Designing a minibinder against an archaeal DUF4258 protein

The target is a DUF4258 domain-containing protein from a Candidatus Pacearchaeota archaeon; the sequence shown may be a single domain of it.

Target sequence: MKIILTQHVKEQMEERGISEDEIINTIKYPENTRKIDELYYAQKKTAQGTIEVVYEKQSYIKVITVYPL

Starting binder, 92 residues: MSDKEKIKEMIDLFLENASAFMEYATKKGDPLALKLQPIGIRMISKMDDEGLSSEELAEYILKNNESAAKILLGSYDFFLEVIEEAKKEAEQ

In silico complex, binder last:
Amino acid sequence: MKIILTQHVKEQMEERGISEDEIINTIKYPENTRKIDELYYAQKKTAQGTIEVVYEKQSYIKVITVYPL
Amino acid sequence: MSDKEKIKEMIDLFLENASAFMEYATKKGDPLALKLQPIGIRMISKMDDEGLSSEELAEYILKNNESAAKILLGSYDFFLEVIEEAKKEAEQ
Repeated sequence: MKIILTQHVKEQMEERGISEDEIINTIKYPENTRKIDELYYAQKKTAQGTIEVVYEKQSYIKVITVYPL
Repeated sequence: MSDKEKIKEMIDLFLENASAFMEYATKKGDPLALKLQPIGIRMISKMDDEGLSSEELAEYILKNNESAAKILLGSYDFFLEVIEEAKKEAEQ
């Protein structure tokens, strides 16, 4: 499974202290997932609280944004 | 301000405040803010895919996506208010 992070996501990871592993785990093993207009919104509780990862799925996964809930 | 300048401003503000906006929209459940969420997400994705500036994306939207342009322009004042509220909540 190929995952690409946008520049925006990389900035949010540094600002919020969210690791690439947390993003990958949220996509692979979500606690909740919803799909709206071909966008996937996956949620998972981390040590610092619940995060939501928004991604597109084509031949690869493009992570567009991430934020705490 | 021209329609392009308004849309460019909205794109710039969304990029600078995306996390705050997304959190605000989700927590408050405001229908218009929730409607703007996927539009903003697709703008980030398209800019990244094509290496577009916010000015180039604003021009593209006006020329090629009348539906999105109408929603963005009709929401301009509301979007500015939401961005300011989202920024205040993120600072707390």

The site is a face of the target's strands, bordered by a helix carrying His8 and Gln12. The binder's helix 2 lies across the strands: its Ile41 rests on target Leu39, Tyr41, Val54 and Ile64, and its Ser45, Asp48 and Asp49 gather around target Lys62. From binder helix 1, Ser19 hydrogen-bonds to target Gln12 and Met22 leans on target Tyr67.

However plausible they look, all structures and binding effects here are computed, not measured. Each design changes the running best, initially the starting binder, and is compared with it.

1. The binder with Ser19→Glu/Arg42→Gly is predicted to match the running best. Glu19, on helix 1, extends serine's hydrogen bonding from target Gln12 to His8 and Thr65, while Gly42, on helix 2, gives up arginine's bond to the backbone of target Asp37. Gain and loss may cancel, and neither change is kept.

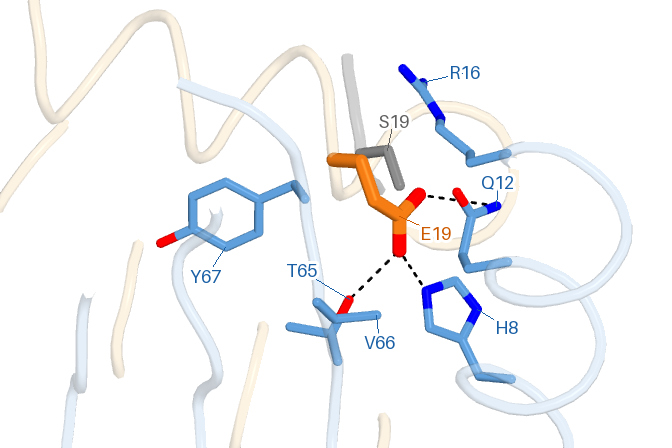
Ser19→Glu near target His8, Gln12 and Thr65, with the old side chain gray, the new one orange and target residues blue. Here and below, any dashes link polar atoms that lie close in one sampled model; a bond that most other predictions lack is treated as absent in the text.

2. Ser19→Arg/Glu23→Gln seems to diminish predicted affinity. Ser19 had bonded to target Gln12, and Glu23, also on helix 1, only grazed target Pro68. The new complex cannot be modeled reliably. Repulsion between Arg19 and the target's nearby Arg16 is one possible cause.

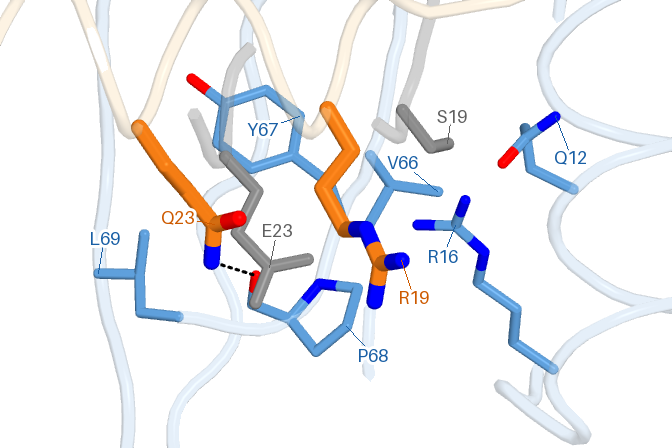
Ser19→Arg/Glu23→Gln with target Gln12, Arg16 and Pro68.

3. Predicted consequence of Gln37→Tyr/Pro38→Met: weakened binding. The original helix 2 residues only brush the target, Gln37 at Tyr67 and Pro38 at Leu39 and Tyr41. Larger hydrophobic side chains may crowd this edge, but no dependable structure emerges to show it.

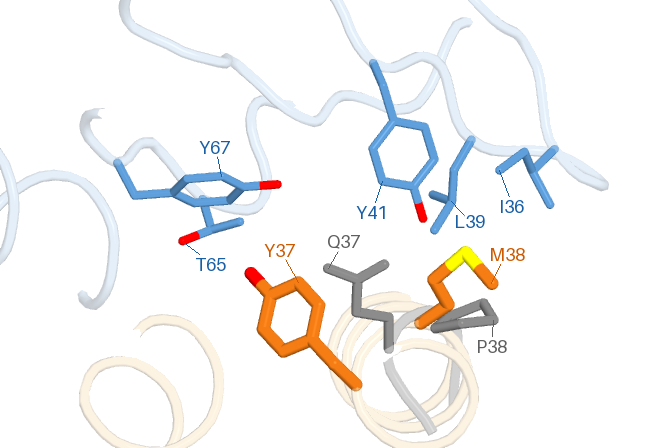
Gln37→Tyr/Pro38→Met beside target Leu39, Tyr41 and Tyr67.

4. When Ser45→Asn is modeled, the stability of the complex is about the same. Like serine, asparagine hydrogen-bonds to target Glu56 and Lys62 and sits against Ile64, although the backbone hydrogen bond to Lys62 disappears. Either compact polar residue appears to serve, and Ser45 stays.

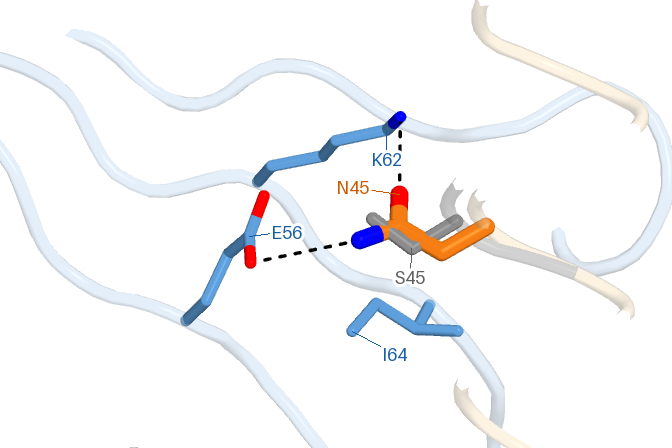
Ser45→Asn among target Glu56, Lys62 and Ile64.

5. The binder with Pro38→Leu/Asp49→Pro is expected to underperform the running best. Its position on the target is uncertain. Pro38 made little contact, but Asp49 formed a salt bridge with target Lys62. Proline cannot replace that charge and may distort helix 2, though Leu38 could share the blame.

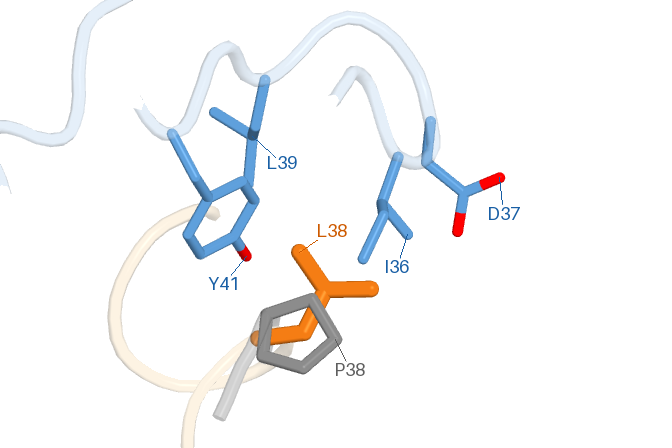
Pro38→Leu, laid onto the earlier design's pose, near target Leu39 and Tyr41.

6. Ser19→Gln/Pro38→Met seems to lower affinity in the prediction. No reliable arrangement shows what replaces serine's bond to target Gln12 or proline's light touch on target Leu39 and Tyr41. Met38 also appears in design 3, which makes it a suspect, but it is never tested alone.

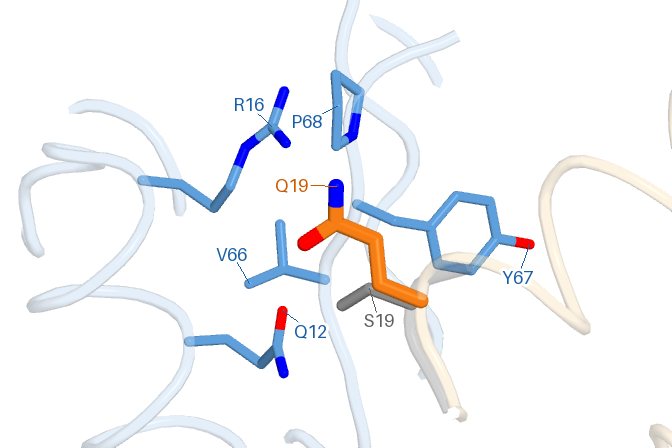
Ser19→Gln near target Gln12, Arg16 and Tyr67.

7. Computed consequence of Ser19→Asp/Lys27→Glu: preserved binding. Asp19 trades the hydrogen bond to target Gln12 for a salt bridge with Arg16 and contact with Tyr67. Further along helix 1, Glu27 loses lysine's faint contact with target Leu69. Position 19 apparently tolerates an acid, but the pair brings no net gain and is dropped.

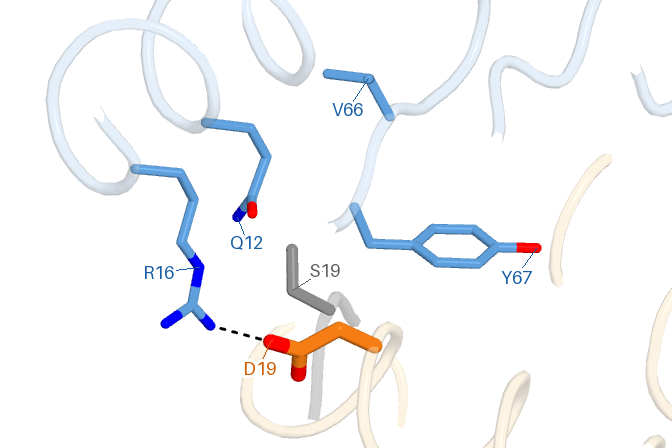
Ser19→Asp facing target Gln12, Arg16 and Tyr67.

8. When Leu15→Ser/Ile44→Thr is modeled, the complex is destabilized. Leu15, on helix 1, hardly reached target His8, whereas Ile44, on helix 2, lay against both His8 and Ile64. Smaller polar replacements may remove nonpolar cover or loosen the binder's own fold; the model is too uncertain to say.

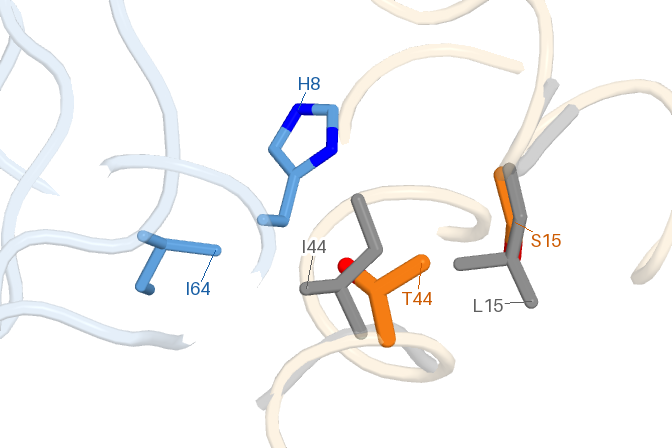
Leu15→Ser/Ile44→Thr, laid onto the earlier design's pose, with target His8 and Ile64.

9. The binder with Met22→Ile/Pro38→Asp is predicted to fall short of the running best. It finds no convincing placement. Branched isoleucine may fit target Tyr67 less well than flexible methionine did, or Asp38 may sit poorly by target Leu39 and the acidic Asp37. The two effects cannot be separated.

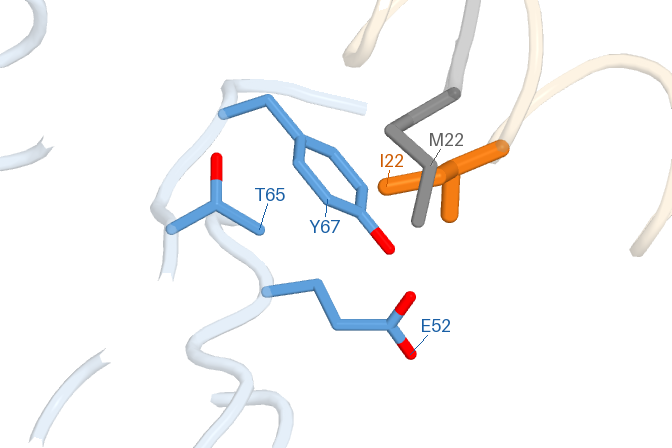
Met22→Ile near target Glu52, Thr65 and Tyr67.

10. Glu23→Tyr seems to leave predicted affinity intact. Glutamate skimmed target Pro68, and the tyrosine ring settles against target Leu69, while binder Asp48 loses some packing with target Lys62. Extra contact at this rim apparently buys little, and the starting binder remains the running best.

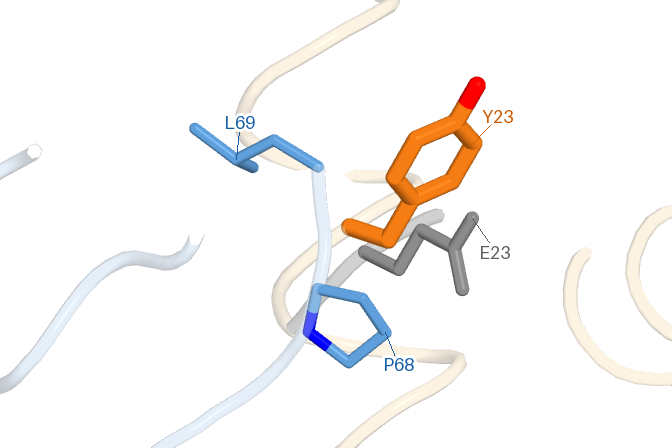
Glu23→Tyr beside target Pro68 and Leu69.

11. Expected consequence of Ser45→Met/Asp49→Trp: weakened binding. The pair removes serine's side-chain hydrogen bonds to target Glu56 and Lys62, along with aspartate's salt bridge to Lys62. No trustworthy structure results, but bulky hydrophobic groups probably leave these target charges without partners.

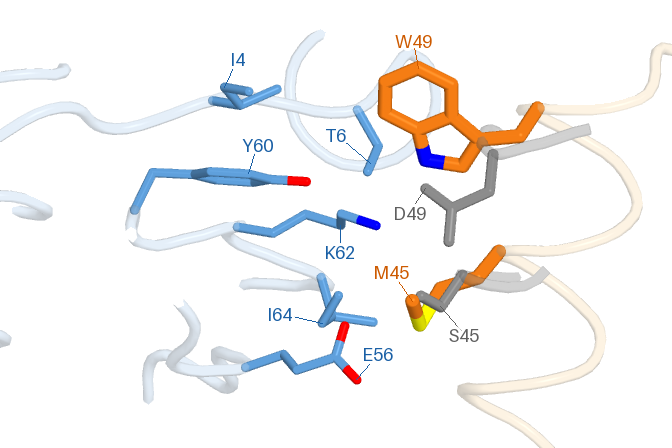
Ser45→Met/Asp49→Trp around target Glu56, Lys62 and Ile64.

12. When Gln37→Arg is modeled, the complex is stabilized. Glutamine scarcely met target Tyr67, whereas the long arginine side chain lies against target Tyr41. Elsewhere, binder Ser19 gains a hydrogen bond to target Arg16, and binder Lys27 meets target Leu69. These gains presumably outweigh the like charge of target Arg34 close to the new arginine. This design becomes the running best.

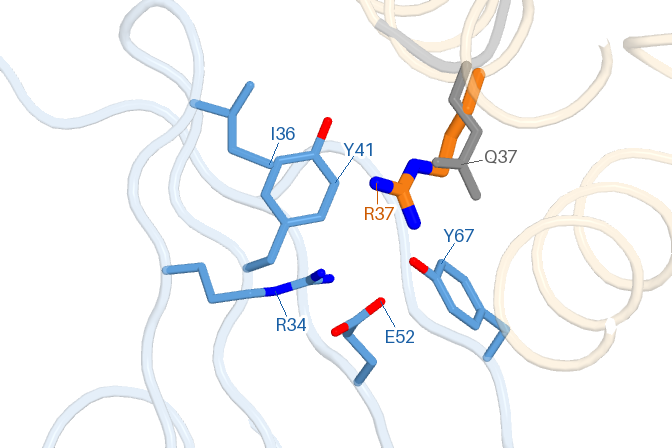
Gln37→Arg among target Arg34, Tyr41, Glu52 and Tyr67.

13. The binder with Pro38→Thr/Arg42→Lys is predicted to outbind the running best by a wide margin. Threonine's hydroxyl forms a hydrogen bond to target Tyr41 that proline could not offer. Lys42 keeps arginine's contact with target Leu39 but loses the bond to the Asp37 backbone. Binder Arg37 now forms a salt bridge with target Glu52, and binder Met22 reaches target Thr65. Helix 2 may be better seated, though the credit belongs to the pair. Both changes are carried forward.

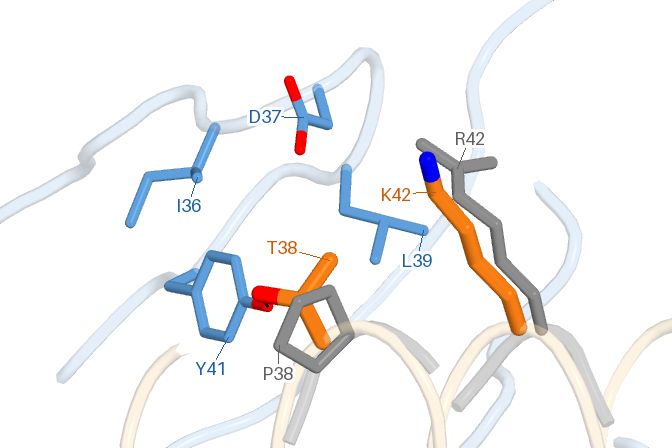
Pro38→Thr/Arg42→Lys against target Asp37, Leu39 and Tyr41.

14. Met22→Ser/Glu23→Ala seems to enhance predicted affinity. Ser22 keeps methionine's contact with target Tyr67 but not Thr65, and Ala23 only grazes target Pro68 and Leu69, where glutamate had come to rest. Meanwhile binder Thr26 gains a hydrogen bond to target Glu52, and binder Lys42 gains one to the target's Asp37 backbone. Smaller side chains may let the helices settle more favorably. Both changes are kept.

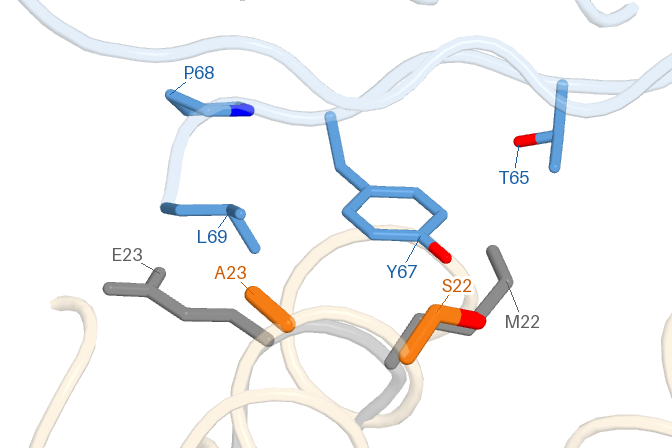
Met22→Ser/Glu23→Ala near target Tyr67, Pro68 and Leu69.

15. Modeled consequence of Lys27→Tyr: weakened binding. Tyrosine retains lysine's contact with target Leu69 and even adds a hydrogen bond to its backbone. The contacts do not explain the loss, and Lys27 stays.

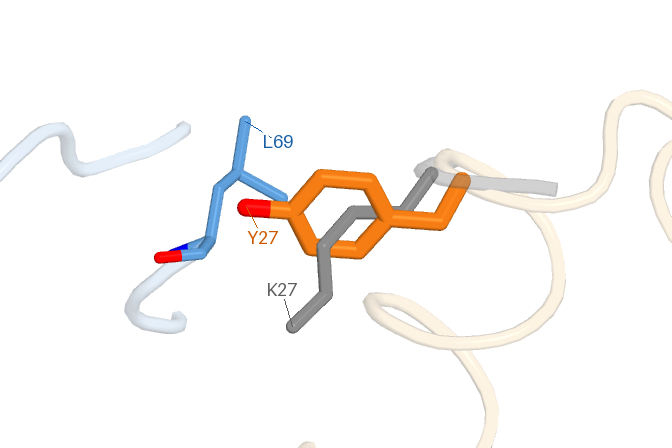
Lys27→Tyr next to target Leu69.

16. When Ala18→Gln/Ile44→Met is modeled, the complex gains stability. Alanine, on helix 1, was almost out of reach of target His8, but glutamine hydrogen-bonds to both His8 and Thr65. Met44 keeps isoleucine's contact with target His8 and lets go of Ile64. Other contacts fade, including binder Ile41 with target Tyr41 and the bond from binder Lys42 to target Asp37. The new hydrogen bonds plausibly compensate, although neither change is isolated. The pair joins the running best.

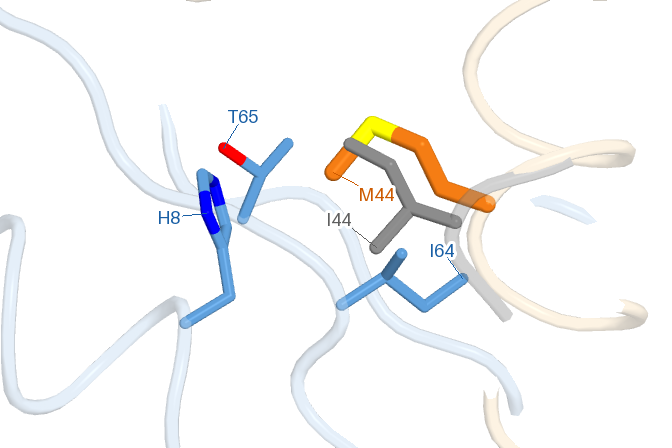
Ile44→Met with target His8, Ile64 and Thr65.

17. The binder with Ser19→Leu is predicted to underperform the running best. Serine by now only skirts target Gln12, Arg16 and Tyr67, and leucine presses against all of them. It may shield polar groups from water without offering hydrogen bonds, as the tolerated acids could. Ser19 is retained.

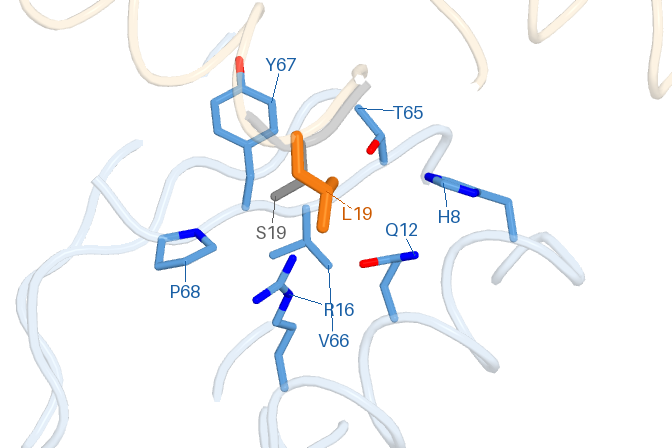
Ser19→Leu among target Gln12, Arg16 and Tyr67.

18. Ser22→Phe/Ile41→Lys seems to diminish predicted affinity sharply. No credible complex is obtained. Ile41 had nestled among target Leu39, Val54, Ile64 and Thr65, so lysine would probably bury a charge in a largely nonpolar patch. Phenylalanine may also be too large for serine's place against target Tyr67. Both changes are discarded.

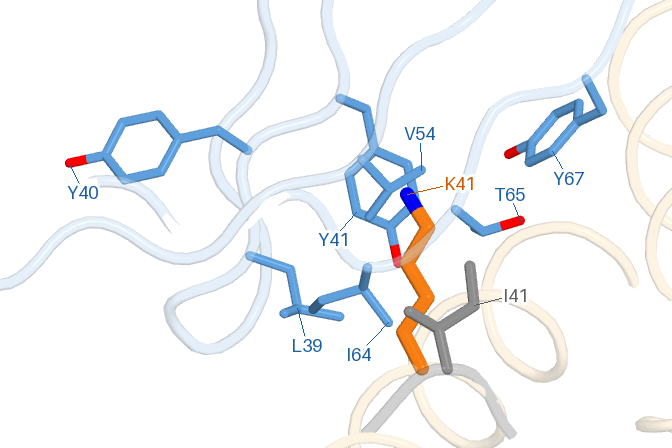
Ile41→Lys, laid onto the earlier design's pose, over target Leu39, Val54, Ile64 and Thr65.

The best design overall is design 16, which carries Ala18→Gln/Met22→Ser/Glu23→Ala/Gln37→Arg/Pro38→Thr/Arg42→Lys/Ile44→Met. It is predicted to bind far better than the starting binder, and its interface is modeled with confidence.

Final sequence: MSDKEKIKEMIDLFLENQSAFSAYATKKGDPLALKLRTIGIKMMSKMDDEGLSSEELAEYILKNNESAAKILLGSYDFFLEVIEEAKKEAEQ

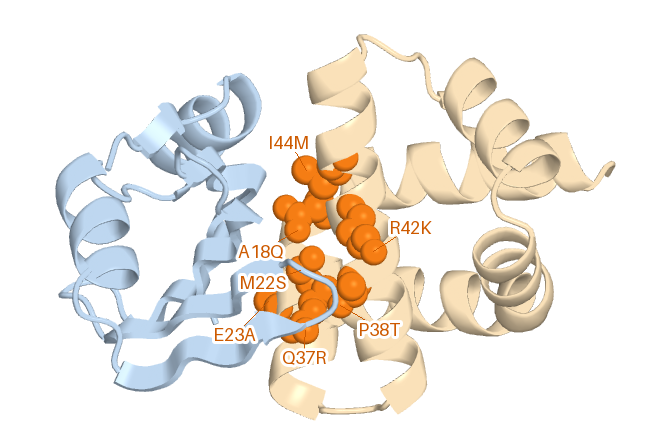
The whole final complex, with the target pale blue, the binder pale orange and the side chains that differ from the start as orange spheres.

The predictions favor a nonpolar center surrounded by well-matched polar groups. On helix 2, they favor hydrophobic Ile41 over target Leu39, Val54 and Ile64, with a nonpolar residue at 44 against target His8. To one side, a compact polar residue at 45 and aspartates at 48 and 49 serve the target's Lys62, with residue 45 also bonding to Glu56. To the other, Arg37 pairs with target Glu52, Thr38 bonds to target Tyr41, and Lys42 rests on target Leu39. On helix 1, they favor Gln18 reaching target His8 and Thr65, small residues at 22 and 23, Thr26 bonding to target Glu52, and Lys27 against target Leu69.

They disfavor leucine at binder position 19 and tyrosine at 27, even though both add contact. On the weaker evidence of paired changes, they also argue against a charge at 41, bulky hydrophobic residues at 38, 45 or 49, and proline at 49.